Side-chain swaps in a nanobody against a PqqD family protein

The target is a PqqD family protein from an Acidobacteriota bacterium, possibly a single domain of it: MAELRIADHAHSVRMDDQVIVADMRSGRYLGLDDVGARVWDLIGEGATRACIVERLSAEYDVAAGVLERDVQRLLQDLLRRRLVECAS

The starting binder is a nanobody of 118 residues: QVKLEESGGGLVQAGGSLRLSCAASGSTFGILTMGWFRQAPGKEREFVADIGSAGNAAYYADSVKGRFTIYRDNYKNTVYLQMNSLKPEDTAVYYCNAYDMETGEDYWGQGTQVTVSS

The two are predicted to dock like this:
């Protein structure tokens, strides 16, 4: 499984249950809701995609298939924006 | 094939607010990254905001930071751009955009005019 990491140019700050990410290359910013913020935290802790889905399944009462799809789409979006990178 | 229909543009005084809407029809709304670009006269089209298909992540240009909010209603297949504290430099044609992550294709609306007067 590919390991994920926060890109060096992505700097974040927590605001209540949300996370704001500044993209230092472009000056643009990303707002993550409570679920997105939790995914961001887990990536910062070095979690794999599978581990993220497993931990969120334990934390949220959401159907497993829906959660897996939503997490996959969020990760692909973060990778496309180069805010998250594959470690290898 | 995705079709996009914008609405909500108009004339507003500086400091005012508008809400743009973009309704998507066609297949796959749930996989689309939806957003807004704008083009002022004599300038190139520029990114304003978009929101991922799951609705967990909203991405903004620095120029609209803290003033614009993007959100989506997957029940209505619609994305919204709430524009507050409008400035004359926000005057532009605003285009709805949808990006299909599976095909790599962009879809565009015909645009809606926003004019901010002082």
């Amino acid at each position: 499984m590919a390991e994920l990491r926060i890109a060096d140019h992505a700097h974040s700050v927590r605001m209540d249950d949300q996370v704001i990410v500044a993209d230092m290359r472009s000056g643009r910013y990303l707002g993550l809701d409570d679920v997105g913020a939790r995914v961001w935290d887990l990536i910062g802790e070095g979690a794999t995609r599978a581990c993220i889905v497993e931990r969120l399944s334990a934390e949220y009462d959401v159907a497993a298939g829906v959660l897996e799809r939503d997490v996959q789409r969020l990760l692909q979006d973060l990778l496309r924006r180069r805010l998250v990178e594959c470690a290898s | 094939q995705v079709k996009l229909e914008e609405s909500g543009g108009g004339l507003v005084q500086a400091g005012g607010s508008l809400r743009l809407s973009c309704a998507a029809s066609g297949s796959t709304f749930g996989i689309l990254t939806m957003g807004w670009f704008r083009q002022a006269p004599g300038k190139e089209r520029e990114f304003v905001a978009d929101i991922g298909s799951a609705g967990n992540a909203a991405y903004y240009a620095d120029s609209v930071k803290g003033r614009f909010t993007i959100y989506r209603d997957n029940y209505k297949n619609t994305v919204y751009l709430q524009m507050n504290s409008l400035k004359p430099e926000d005057t532009a044609v605003y285009y709805c955009n949808a990006y299909d992550m599976e095909t790599g294709e962009d879809y565009w609306g015909q645009g809606t005019q926003v004019t901010v007067s002082s």

The site spans a target strand, around R28 to D33, and a neighbouring helical surface that includes R73, D77, R80 and R81. The binder's CDR2 and adjoining framework pair with the strand, backbone to backbone, while CDR1 and CDR3 meet the helix. Numbering runs sequentially along each chain, following no antibody scheme. All structures and binding outcomes here are computed predictions, not measurements. Each step alters the baseline, meaning the best binder so far.

We begin with A58→R in CDR2, where the alanine's backbone hydrogen-bonds to that of target G31. As I read the prediction, this is a loss for binding. The variant cannot be placed reliably on the target, so no contacts explain why.

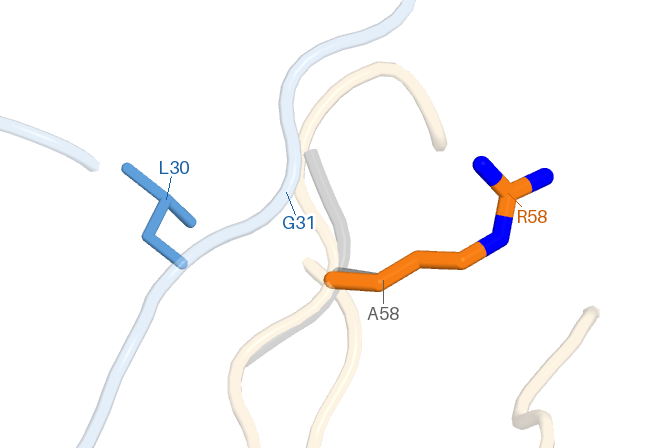
A58→R near target L30 and G31, with the old side chain gray, the new one orange and target residues blue, as in all close-ups. Dashes in these pictures mark polar contacts in a single prediction; the text goes by what most predictions agree on, which may be fewer bonds.

Step two combines A57→G and Y59→W in CDR2. A57 grazes target L30, L32 and L74, while Y59 hydrogen-bonds to target D23 and lies against R28, Y29, L30 and R81. Against the baseline, the predicted outcome is a loss. No dependable structure emerges, and neither swap can be blamed alone.

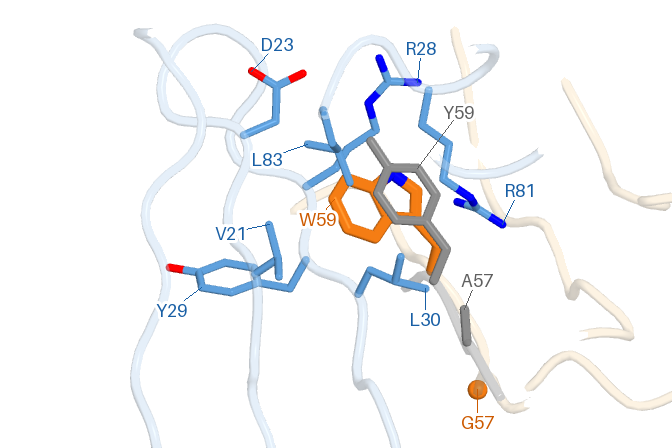
Y59→W and A57→G, with target residues including D23, R28, Y29, L30 and R81.

Step three is Y99→W in CDR3, where the tyrosine rests on target R80. Introducing it lowers the predicted affinity. The modelled placement is uncertain, leaving the cause open.

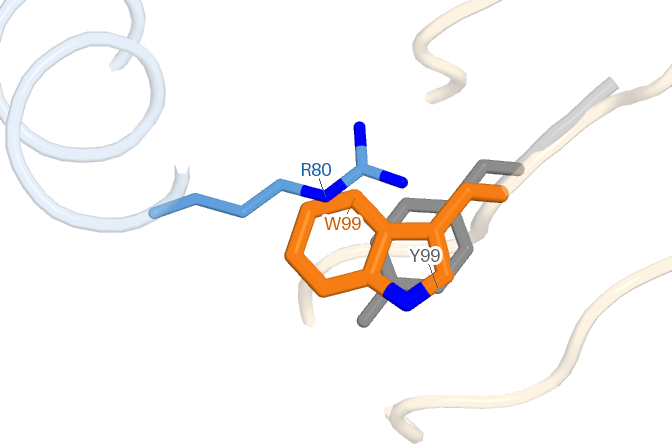
Y99→W beside target R80.

Step four pairs G55→F in CDR2 with Y99→G. G55 only brushes target D33, and Y99 leans on target R80. The pair is predicted to strengthen binding and becomes the baseline. F55 settles among target V35, G36, D70, V71 and L74, while G99 makes no lasting contact. Binder F29, I31 and L32 pick up contacts with target R73, and binder N56 loses its backbone pairing with target D33. Burying a ring in a largely hydrophobic pocket is the likely benefit, though the swaps are not tested separately.

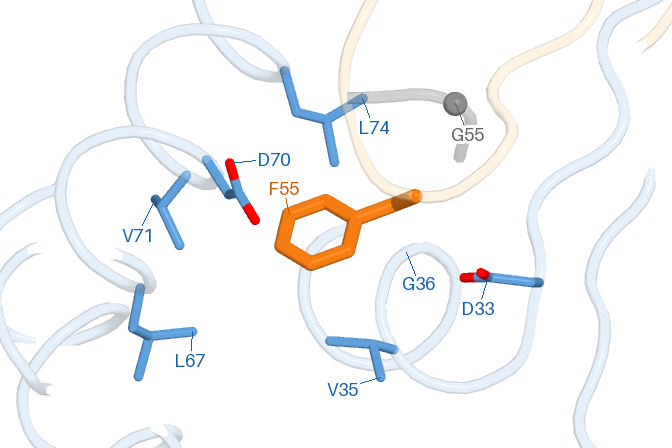
G55→F among target V35, G36, L67, D70, V71 and L74, with the old binder laid onto the new pose.

Step five is I31→M in CDR1, where the backbone hydrogen-bonds to target R73. With this swap the modelled complex holds about as before, and the baseline stands. M31 lies against target R73 and binder D62 reaches target G27, but binder F29 and L32 let go of that arginine. The changes plausibly cancel.

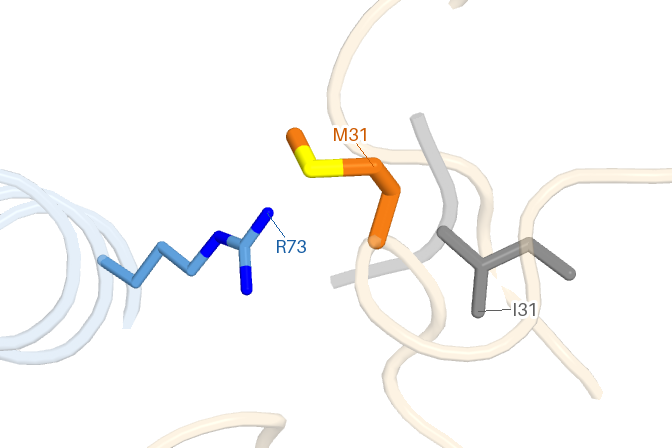
I31→M beside target R73.

Step six makes D50→G and Y59→M in CDR2. D50 forms a salt bridge with target R81, and Y59 touches target D23, R81 and the strand. To my eye, the prediction is a large loss for binding. No trustworthy arrangement is found. Removing both a charge pair and an aromatic ring around target R81 may be responsible, in unknown shares.

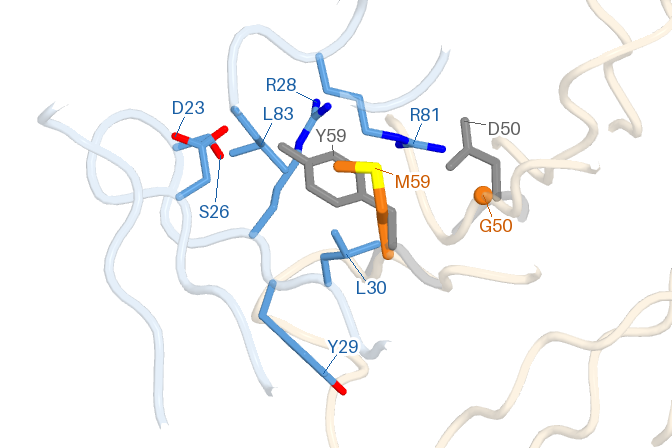
D50→G and Y59→M near target D23, R28, Y29, L30 and R81, with the variant laid onto the earlier design's pose.

Step seven, L32→W, replaces a CDR1 leucine that lies against target R73 and Q76. Compared with the baseline, the computed result is a loss. W32 touches target D77 instead, and binder F29 and I31 lose their backbone bonds to target R73. The bulky indole probably displaces the loop.

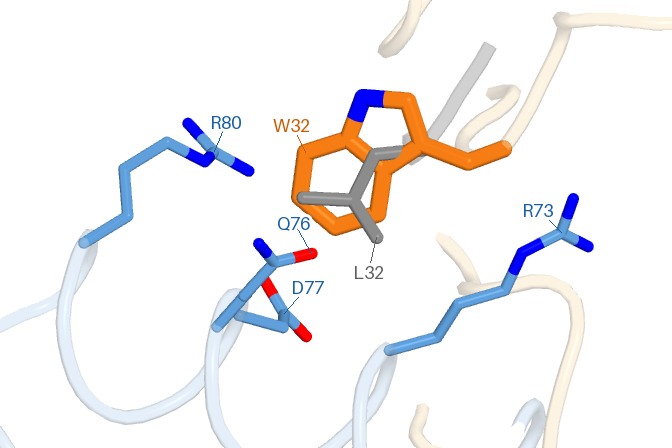
L32→W with target R73, Q76, D77 and R80.

Step eight tries A58→R on the present baseline, where the alanine still pairs with target G31. Introducing it raises the predicted affinity, and it is carried forward. R58 keeps the backbone bond and adds a salt bridge to target D33. Since the same swap loses in step one, its value depends on context. Perhaps step four's changes seat CDR2 so that the charges can meet.

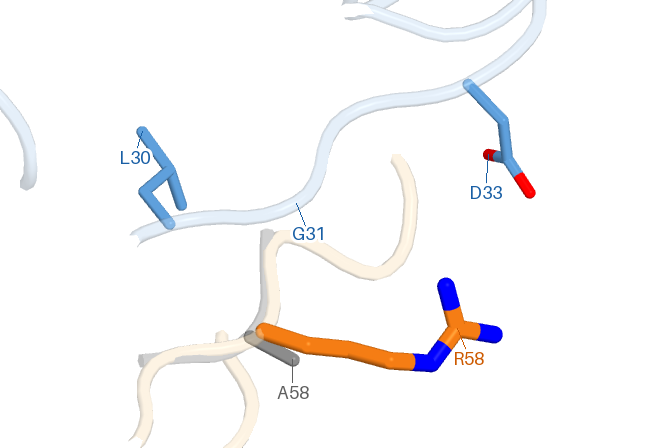
A58→R with target L30, G31 and D33.

Step nine is G99→W, at a glycine with no stable target contact. The swap is predicted to strengthen binding and joins the baseline. W99 rests on target R80, while binder G30 takes over at target R73 from binder F29, I31 and L32. An indole offers arginine a broad face, which may explain its advantage over glycine. Yet tryptophan loses to tyrosine in step three, and the two are not compared in this background.

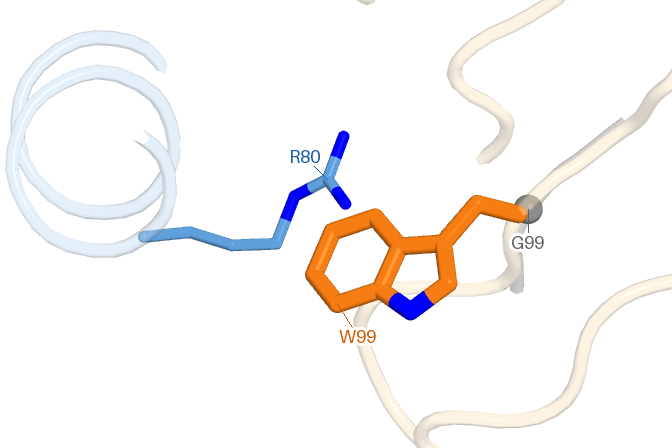
G99→W beside target R80.

Step ten is A54→I in CDR2, where the alanine touches target D70. Owing to this swap, the modelled complex weakens. I54 reaches target R73 as well as D70, and other packing appears, but binder G30 loses its bond to R73. A branched hydrophobic group may sit poorly between these charged residues.

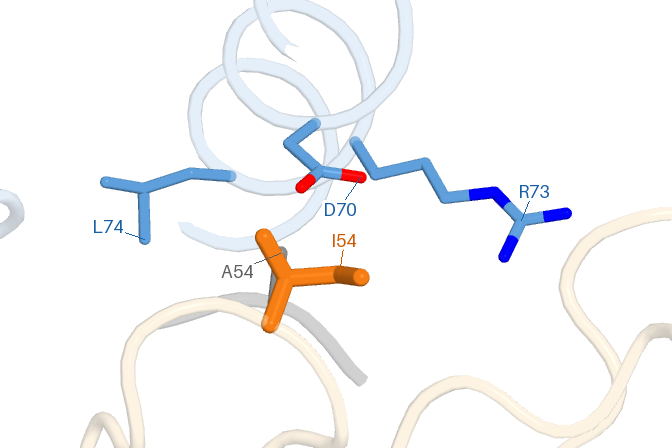
A54→I with target D70, R73 and L74.

Step eleven, F55→R, replaces the ring lying among target V35, G36, D70, V71 and L74. I read the computed result as a large loss for binding. The variant has no reliable placement, but a charged group would be costly to bury in this mostly nonpolar pocket, even with target D70 nearby.

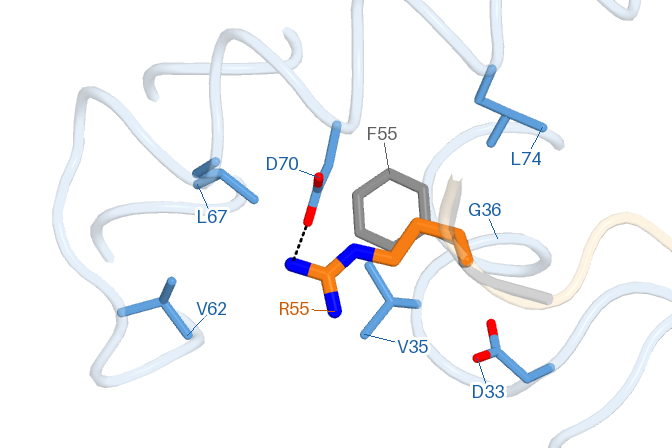
F55→R with target residues including D33, V35, L67, D70 and L74.

Step twelve is F29→D in CDR1, where the phenylalanine now has no persistent target contact. The predicted outcome against the baseline is a gain, and the swap is kept. The backbones of binder D29 and I31 bond to target R73 in place of binder G30, and binder L32 meets target R73 and Q76. Binder Y59 loses its hydrogen bond to target D23. The benefit may come from how the loop sits, since D29 makes its contact through the backbone.

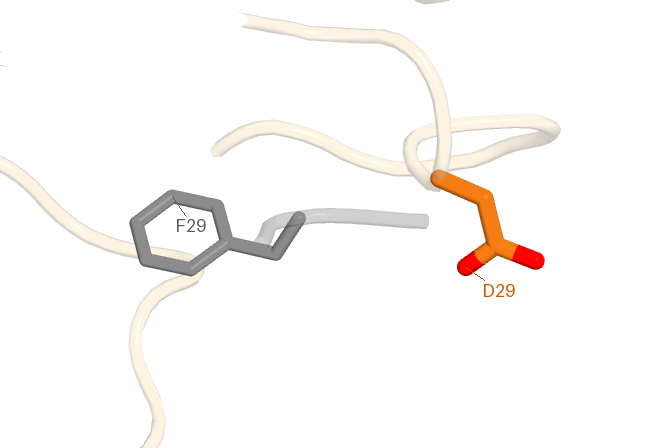
F29→D, with the old binder laid onto the new pose and no target residue close enough to draw.

Step thirteen is A57→I, at an alanine lightly touching target L30, G31, L32, L74 and D77. Introducing it sharply lowers the predicted affinity. I57 contacts target L30, L32, L74, D77 and L78, which looks attractive and does not explain the result. Possibly the space is too shallow, and the larger side chain strains the strand pairing.

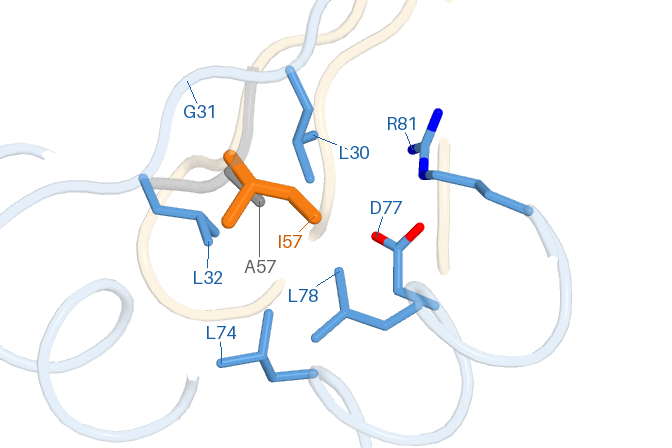
A57→I among target residues including L30, L32, L74, D77 and L78.

Step fourteen is G52→P in CDR2, where the glycine skims target D77. It is predicted to weaken binding greatly. P52 presses on that aspartate, binder S53 switches to a backbone bond with target R73, and binder D29 loses its own bond there. Proline's rigid ring likely distorts the loop more than the contacts gained elsewhere can repay.

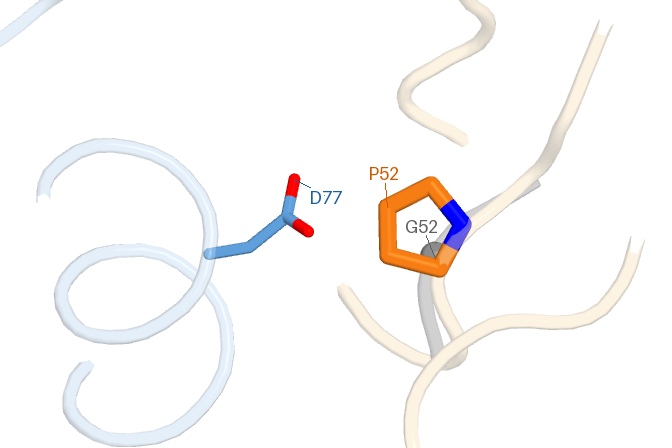
G52→P beside target D77.

Step fifteen, Y59→D, replaces the ring spread across target R28, Y29, L30 and R81. Owing to this swap, the modelled complex weakens severely. D59 forms salt bridges with both arginines, but binder Y60 loses its backbone pairing and packing with target Y29, and binder D62 leaves target G27. Charge pairs apparently cannot replace a ring that helps hold the strands together.

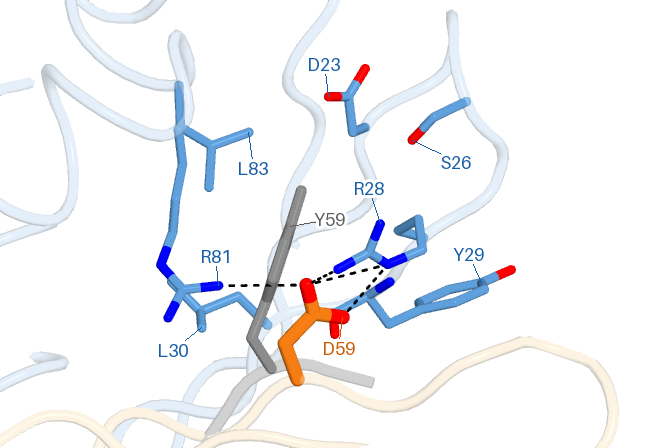
Y59→D with target residues including R28, Y29, L30 and R81.

Step sixteen is D29→S, where the aspartate's backbone bonds to target R73. As I see the prediction, this is a non-event for binding, so D29 stays. S29 makes the same bond, suggesting that the negative charge matters little.

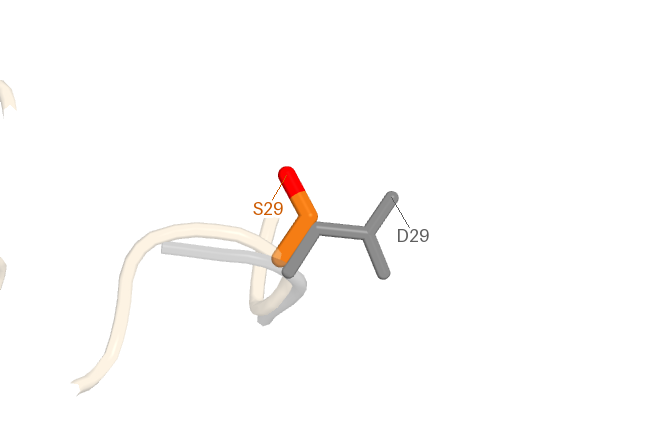
D29→S, with no target residue near enough to be drawn.

The best design is the baseline from step twelve, carrying F29→D, G55→F, A58→R and Y99→W, the last by way of glycine. It is predicted to bind far better than the starting nanobody, and its interface is modelled with confidence.

Its sequence is: QVKLEESGGGLVQAGGSLRLSCAASGSTDGILTMGWFRQAPGKEREFVADIGSAFNARYYADSVKGRFTIYRDNYKNTVYLQMNSLKPEDTAVYYCNAWDMETGEDYWGQGTQVTVSS

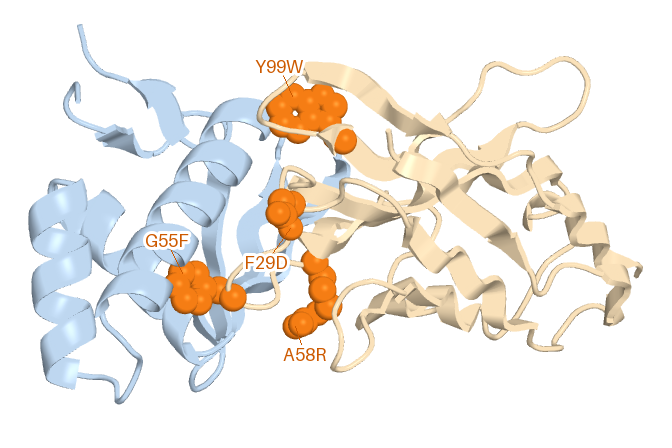
The whole final complex, with the target pale blue, the binder pale orange and side chains that differ from the start as orange spheres.

For this target, the predictions favor a binder that pairs its backbone at positions 58 and 60 with target G31 and Y29, supported by two aromatic residues. Binder F55 fills the pocket around target V35, L67, V71 and L74, and binder Y59 covers the strand and target R81. Arginine at 58 helps in the later background, although its salt bridge to target D33 is not seen in the final model. Binder D50 retains its salt bridge to target R81, but is never tested alone.

Along the helix, the predictions favor a CDR1 backbone that can reach target R73, with a small polar residue at binder position 29 and leucine at 32. At binder position 99, they prefer an aromatic face against target R80 to glycine. They disfavor charges in place of the binder's rings at 55 and 59, extra bulk at 32, 54 and 57, and proline at 52, even when such swaps create new contacts.